Mutating a nanobody against a bacterial YdhG-like domain-containing protein

Target: MDEHVNAYIEKQQSPQREICYELRRIILEALPGVQEEMKWGVPSYDHGNYYIVALKTHVNIGFALKGLSKAERLLLKGKGKTMRHLEVFSLEKIEEKRVVKLILLVHERTQVSSTQNKQ

Starting nanobody: DVQLQESGGGSVQAGGSLTLSCTASGLNLDTYAMGWYRQAPGKERELIATIAADGGGSYKDSVQGRFIITRDNTGDNTKSTVTLQMNRLKPEDTAVYYCNTFDFTTDEETWGQGTRVTVSS

Predicted structure:
């Protein structure tokens, strides 16, 4: 567990703090041994393939688009070319099975195409 | 639309210092990260320093303790200037340095055009 990630989450307002902790747990359990670090001023996982950011009204969990099909990219929100996200407004609204499915999908795609593209 | 204006850079002997500056406008200061990447000849572009909206900086190990990133958000809520103070420069710091912004609400990135830094031995 990264100490700087702990500090980032602890300073957030509720409910963002609790949501961040839950999403962190979900990522770490879905990807045992994954690298956790601070990047872009936010918790980041697997060399930037995932991130968590606390915003004013909600928390976003970010996902790399590398290797995702057009249909798979539509599962995510945002306008990014390299990353997109899901929005989480409360603990009760976290659809854990859906989040895990997306984490694993992205992991599979980044394993296959990691030698060809940059972030 | 986010607009970036980079300045600074140039040539310096090893052990010297340089300051890079990047002014971003047209952004929501609460939801953007800003940072610096560099690309040495024949190498991949790498993230070397970031600064969060609250002013917290993060550094790649190779520059930790030598580079200092700071942020000044001027009176309007749509403009931010980020400065990278580069101290004790080494020949391996020779690269093109790029300012970058990332908007966490849209996932959009904006890149500067790049600023060349050359460190001679």
């Amino acid at each position: 567990m990264d100490e700087h990630v702990n500090a980032y989450i602890e300073k957030q307002q509720s409910p963002q703090r609790e949501i961040c902790y839950e999403l962190r747990r979900i990522i770490l359990e879905a990807l045992p041994g994954v690298q956790e670090e601070m990047k872009w001023g936010v918790p980041s996982y697997d060399h930037g393939n995932y991130y968590i950011v606390a915003l004013k009204t909600h928390v976003n969990i970010g996902f790399a688009l590398k290797g995702l099909s057009k249909a798979e990219r539509l599962l995510l929100k945002g306008k990014g070319k390299t990353m997109r996200h899901l929005e989480v407004f409360s603990l009760e609204k976290i659809e854990e099975k859906r989040v895990v499915k997306l984490i694993l999908l992205v992991h599979e795609r980044t394993q296959v195409s990691s030698t060809q593209n940059k972030q | 639309d986010v607009q970036l204006q980079e300045s600074g850079g140039g040539s310096v002997q090893a052990g010297g210092s340089l300051t890079l500056s990047c002014t971003a406008s047209g952004l929501n200061l609460d939801t953007y990260a800003m940072g610096w990447y560099r690309q040495a000849p024949g190498k991949e572009r790498e993230l070397i320093a970031t600064i969060a909206a609250d002013g917290g900086g993060s550094y790649k190990d190779s520059v930790q303790g030598r580079f200092i990133i700071t942020r000044d958000n001027t009176g309007d809520n749509t403009k931010s200037t980020v400065t990278l103070q580069m101290n004790r420069l080494k020949p391996e710091d020779t690269a093109v340095y790029y300012c970058n912004t990332f908007d966490f609400t849209t996932d959009e990135e904006t890149w500067g055009q790049g600023t060349r830094v050359t460190v001679s031995s």

The site spans several target strands and loops, including W40 and G41, a largely hydrophobic patch of V42, Y51, V53 and M83, and the stretch from K79 to H85. The nanobody's CDR1 and CDR2 meet target W40, while its CDR3 covers the patch and pairs with the backbone of target K79 and G80. Numbering is sequential along each chain, with no antibody scheme.

All structures and binding outcomes here are computed, and none has been measured. Each variant is made from and compared with the parent, the best design so far.

1. Does the nanobody bind worse after A33G, D54E and D107Q? Yes, it is predicted to bind far worse. In CDR1, G33 gives up most of alanine's contact with target W40, and in CDR2, E54 loses the salt bridge to target K11. In CDR3, Q107 still hydrogen-bonds to target Y51 and H85 but leaves M83 and R84. The pose shifts, breaking CDR3 backbone bonds to target N60 and K79, so the damage probably spreads beyond the mutated residues.

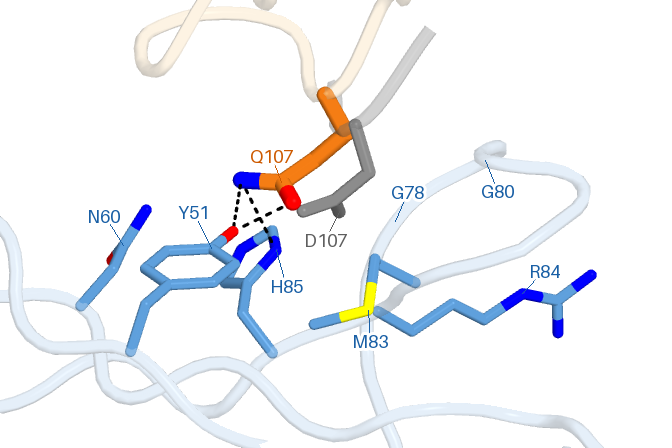
D107Q near target Y51, M83, R84 and H85, with the old side chain gray, the new one orange and target residues blue. Each close-up shows one of several predicted models, with close polar atoms joined by dashes; the text counts only contacts that most of the models share.

2. Would the A53S, D54S, T105S variant be preferred over the parent? No, the two are predicted to bind about equally. CDR2 position 53 has no lasting contact in either, and CDR3 position 105 stays at the fringe. S54 drops the salt bridge to target K11, which suggests that this charge pair contributes little.

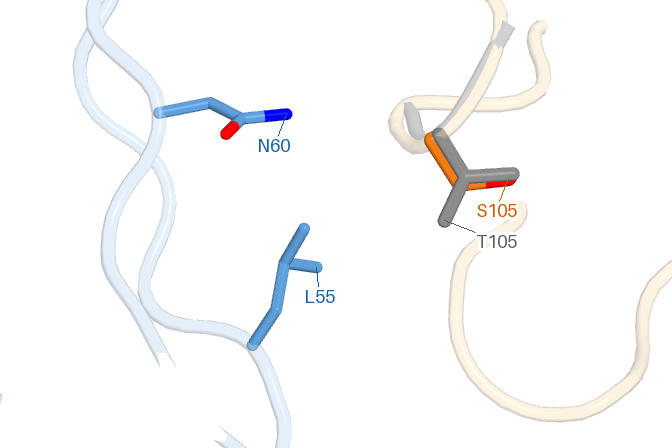
T105S beside target L55 and N60.

3. What verdict describes the predicted effect of A33Q and T106Y on binding? Decline. Q33 still rests against target W40. In CDR3, Y106 keeps its backbone bond to target G80 but trades the one to K79 for packing, and nanobody E108 loses contact with that lysine. The ring may disturb the backbone pairing, though the larger residue at 33 could also cost something.

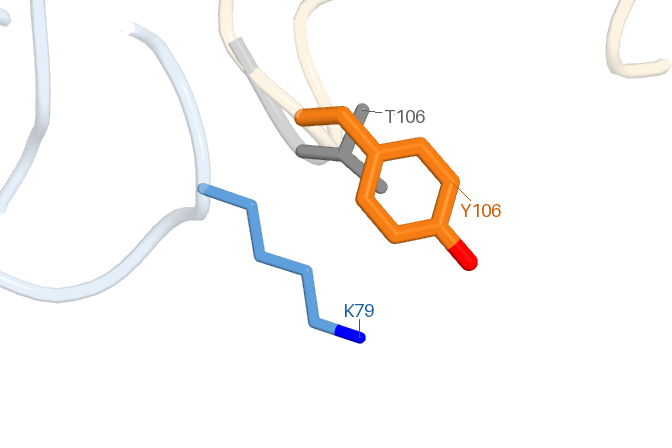
T106Y beside target K79.

4. Is the D30T, D107I, E108D variant worth pursuing? No, its predicted binding is far worse, and it cannot be placed reliably. In the parent, CDR1 residue D30 only grazes target K56, while E108 lies against target K79. Isoleucine's side chain cannot reproduce the hydrogen bonds from D107 to target Y51 and H85, a plausible part of the loss.

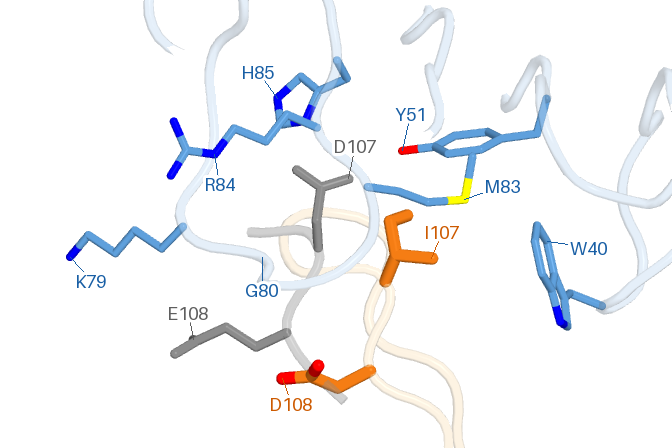
D107I and E108D with target Y51, K79, M83 and H85.

5. The T50S, F102W variant is a better binder than the parent: agree or disagree? Agree, it is predicted to bind better, and it becomes the parent. In CDR3, W102 keeps phenylalanine's contacts with target Y51 and M83, and its larger ring also reaches W40. In CDR2, S50 adds a hydrogen bond to the backbone of target W40, and framework L47 now meets that tryptophan too. Enclosing it more fully probably outweighs the packing lost between D107 and target H85.

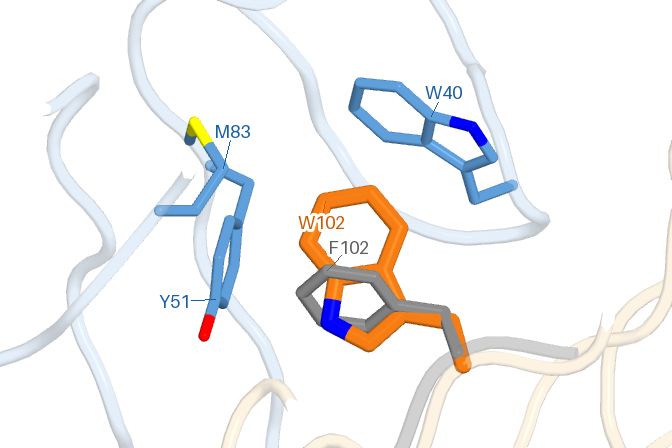
F102W among target W40, Y51 and M83.

6. Is the nanobody a worse binder after S50F, T105S and E108I? No, its modelled binding improves, and all three carry forward. F50 gives up serine's hydrogen bond but sets an aromatic ring against target W40. Nanobody A33 loses its contact there, while S58 gains bonds to the backbone of target W40 and G41. I108 lies along target K79 as glutamate does, and S105 remains peripheral, so the CDR2 rearrangement seems the likeliest source of the gain.

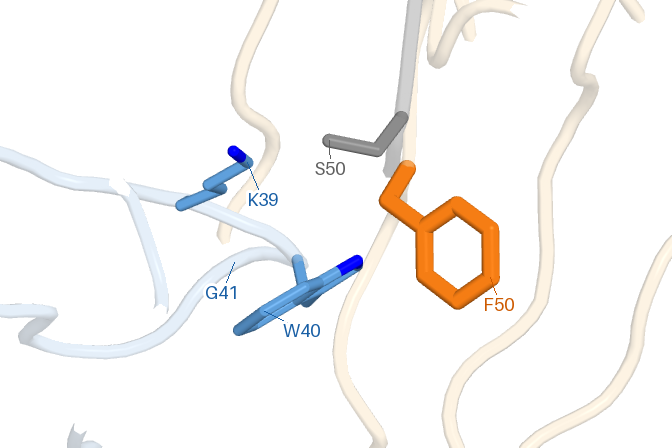
S50F beside target K39, W40 and G41.

7. Would the G56N, G57K variant be preferred for engaging the target? Yes, it is expected to bind better, and it is the new parent. In CDR2, G56 only brushes target K11 and G41, whereas N56 hydrogen-bonds to the G41 backbone. K57 comes just within reach of that same target glycine, so the new bond is the more likely contributor.

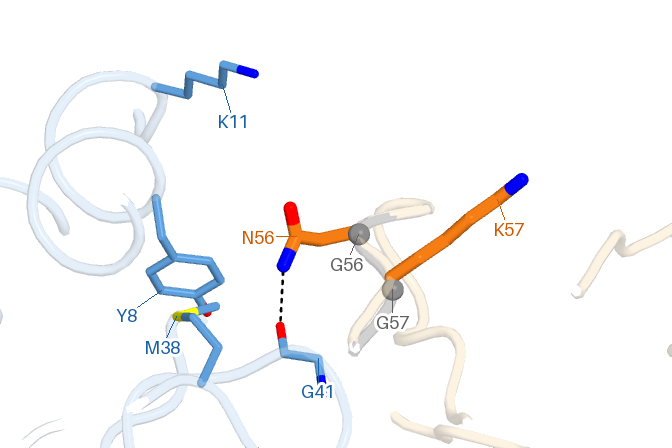
G56N and G57K near target Y8, K11, M38 and G41.

8. What is predicted for binding after F50N, F104Y and D107M? Decline, and a large one, with no dependable pose. N50 removes a ring from target W40, and M107 cannot match aspartate's bonds to target Y51 and H85. In CDR3, Y104 adds a hydroxyl where phenylalanine sits against target V42, Y51 and V53. Any of these could be responsible.

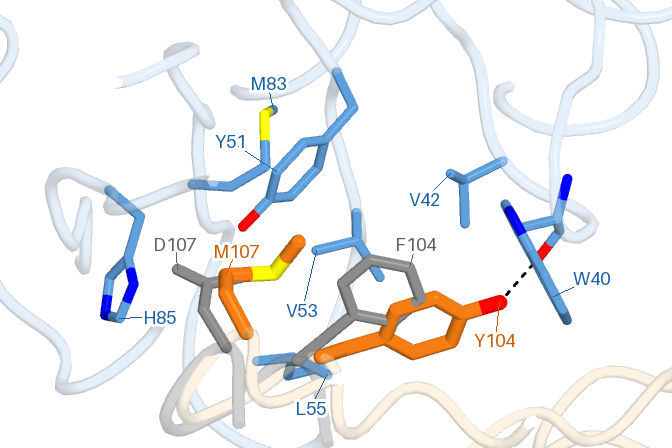
F104Y and D107M with target V42, Y51, V53 and H85.

9. Is the S58E, W102P variant worth taking further? No, computed binding is far worse, and its placement is uncertain. Glutamate puts a longer, charged side chain where the small S58 bonds to the backbone of target W40 and G41. Proline constrains CDR3 and removes the ring that spans target W40, Y51, M83 and K118. Both changes plausibly hurt.

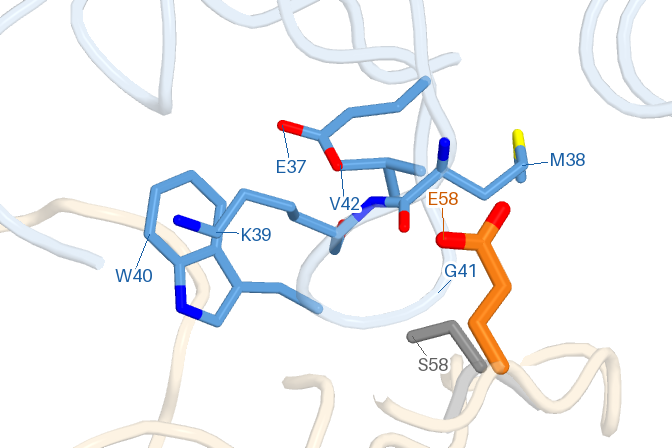
S58E, laid onto the parent's pose, beside target residues E37 to V42.

10. The F50M, A52L, W102Q variant outbinds the parent: agree or disagree? Disagree, the prediction is far worse. M50 stays on target W40, and CDR2 position 52 moves from target G41 to V42. Q102 retains target W40 but loses Y51, M83 and K118, while framework Y37 and L47 lose their contacts. New contacts from F104 and E109 to target W40 apparently fail to compensate.

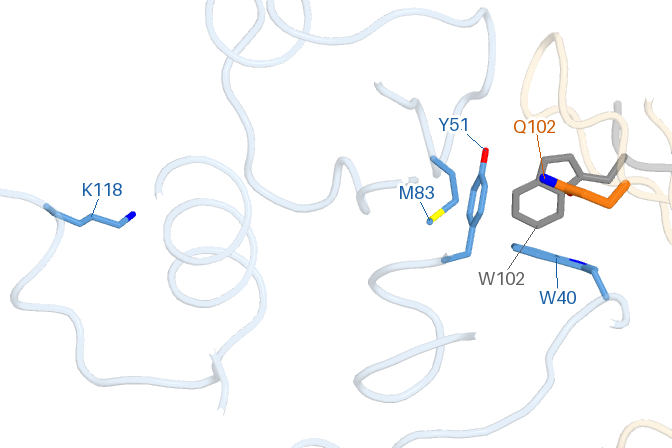
W102Q with target W40, Y51, M83 and K118.

11. Does binding suffer after A52F and D54S? Yes, severely in the prediction, and no trustworthy pose emerges. The parent's small A52 sits against target G41, where a phenyl ring may not fit. D54 only skims target Y8 and Q12, and D54S is tolerated in variant 2, so suspicion falls mainly on A52F.

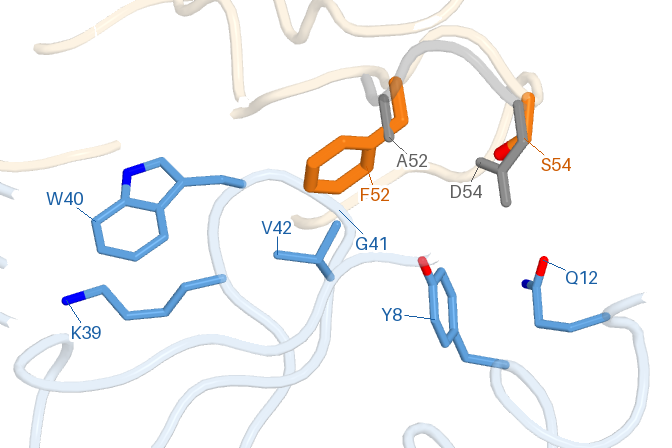
A52F and D54S, laid onto the parent's pose, near target Y8, Q12, W40 and G41.

12. Would the D30T, F50H, S105I variant be chosen over the parent? No, the parent is predicted to bind far better. H50 contacts target K39 as well as W40, but is more polar than phenylalanine. T30 loses faint contacts with target L55 and K56, and I105 stays marginal. Hydrogen bonds from N56 to target G41 and from E109 to target T82 disappear, which may explain part of the drop.

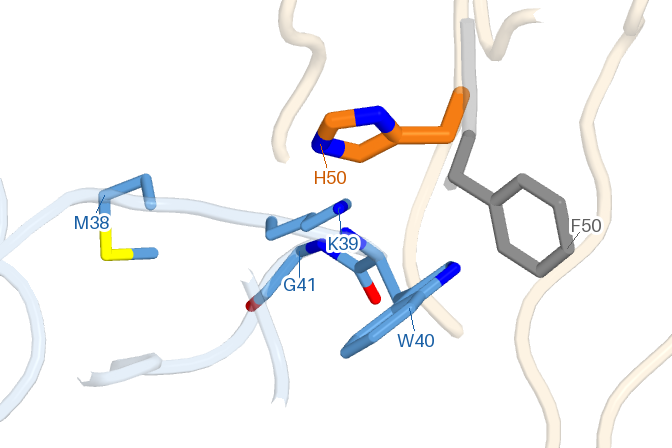
F50H beside target M38, K39, W40 and G41.

13. Which word sums up modelled binding after F104W and D107T? Decline, by a wide margin. W104 keeps phenylalanine's contacts and adds target W40. T107 exchanges bonds to target Y51 and H85 for bonds to the backbone of K79, G80 and M83. Meanwhile, nanobody A52 and N56 let go of target G41, and L47 leaves target K39. The new contacts seem to come at the expense of the wider fit.

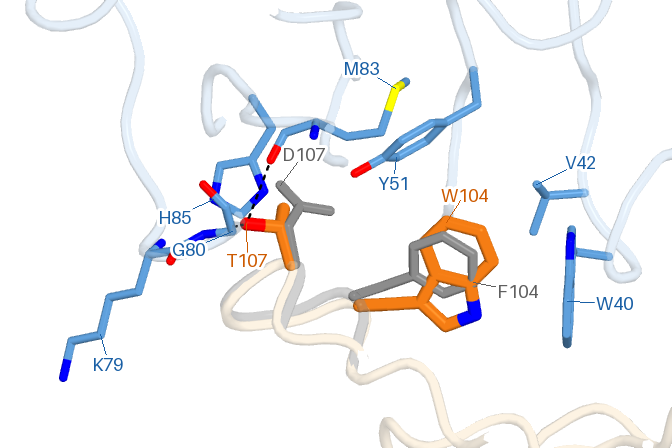
F104W and D107T among target W40, Y51, K79, G80, M83 and H85.

14. Is the D30I, T31I, S105G variant worth pursuing for binding? No, it is expected to bind worse. Neither CDR1 isoleucine holds a contact, so the packing of T31 against target L55 is lost. G105 stays at the edge of the site like serine, but may make CDR3 more flexible.

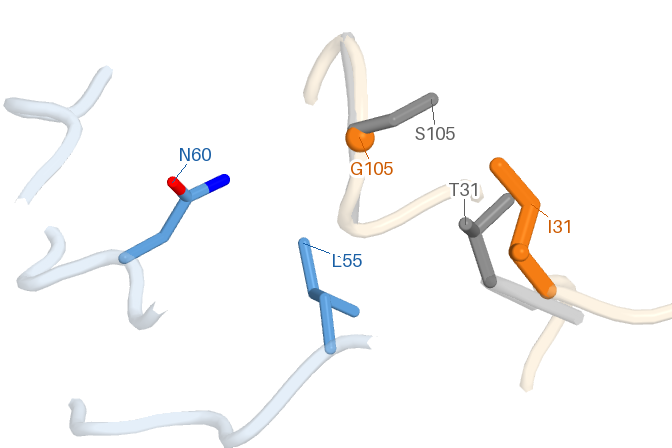
S105G and T31I near target L55 and N60.

15. The D30P, S105P variant improves on the parent: agree or disagree? Disagree, its computed binding is worse. P30 loses its light touch on the target, while P105 settles against target L55 and leaves N60 and H85. These small contact changes do not explain the result, though proline may strain either loop.

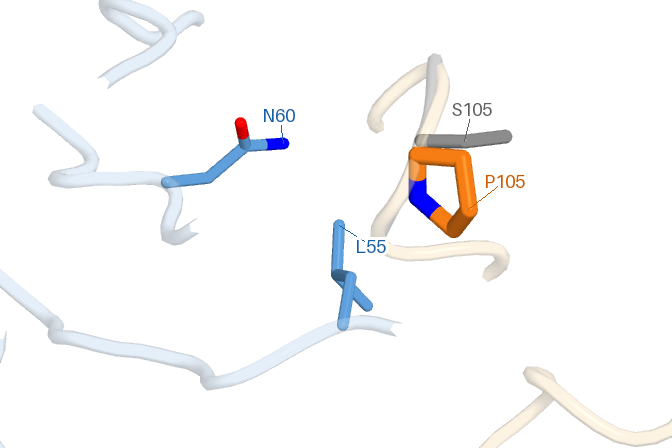
S105P beside target L55 and N60.

16. Is the nanobody a poorer binder after S105E and D107W? Yes, it is predicted to be far poorer, and its pose is unresolved. E105 brings charge to a position bordering target L55, N60 and H85. W107 replaces the compact aspartate bonded to target Y51 and H85 with a ring that may be too bulky.

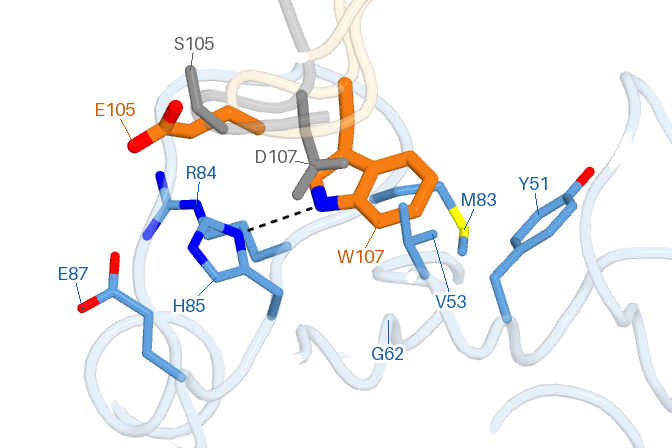
D107W and S105E with target Y51, M83, R84, H85 and E87.

17. Would the F50L, D107M variant be favored over the parent? No, the parent's modelled binding is far better. M107 lies against target Y51, M83, R84 and H85 without aspartate's hydrogen bonds. L50 still touches target W40, but framework Y37 and L47 disengage. Aliphatic packing seems a poor substitute for the polar bonds at 107, the ring at 50, or both.

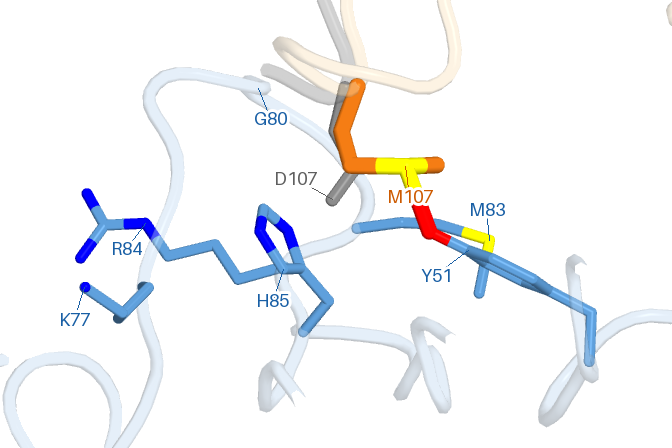
D107M among target Y51, M83, R84 and H85.

18. What is the expected effect of D30F, W102D and F104V on binding? Decline, a steep one, leaving no credible pose. Position 30 is peripheral in the parent, whereas W102 and F104 together cover target W40, V42, Y51, V53 and M83. A charged aspartate and a short valine probably cannot cover that hydrophobic surface.

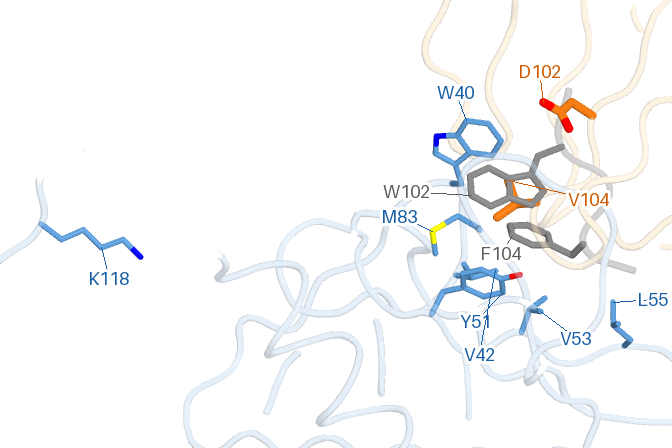
F104V and W102D with target W40, V42, Y51, V53 and M83.

The best design is variant 7, which is predicted to bind far better than the starting nanobody. It carries T50F, G56N, G57K, F102W, T105S and E108I.

Final nanobody: DVQLQESGGGSVQAGGSLTLSCTASGLNLDTYAMGWYRQAPGKERELIAFIAADGNKSYKDSVQGRFIITRDNTGDNTKSTVTLQMNRLKPEDTAVYYCNTWDFSTDIETWGQGTRVTVSS

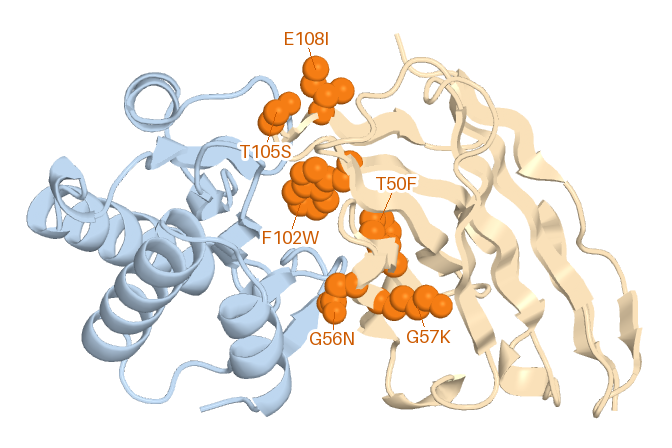
The final complex, with the target pale blue, the nanobody pale orange and side chains that differ from the start as orange spheres.

What does this target want from a binder? Every variant combines mutations, so single-position preferences are inferences. The predictions favor aromatic cover, with F50 and W102 around target W40, supported by framework Y37 and L47, and F104 on target V42, Y51 and V53. They also favor well-placed polar groups: N56 and S58 bonding to the backbone of the target's W40–G41 loop, T106 pairing backbones with target K79 and G80, and D107 bonding to target Y51 and H85.

The predictions disfavor replacing D107, since every variant that does so fares far worse. They also argue against losing the ring at 102, enlarging or shrinking F104, swapping F50 for polar or aliphatic residues, and adding bulk at 52, 58 or 106. At the edge of the site, they favor serine or threonine at 105 and give no support to hydrophobic replacements at 30 and 31.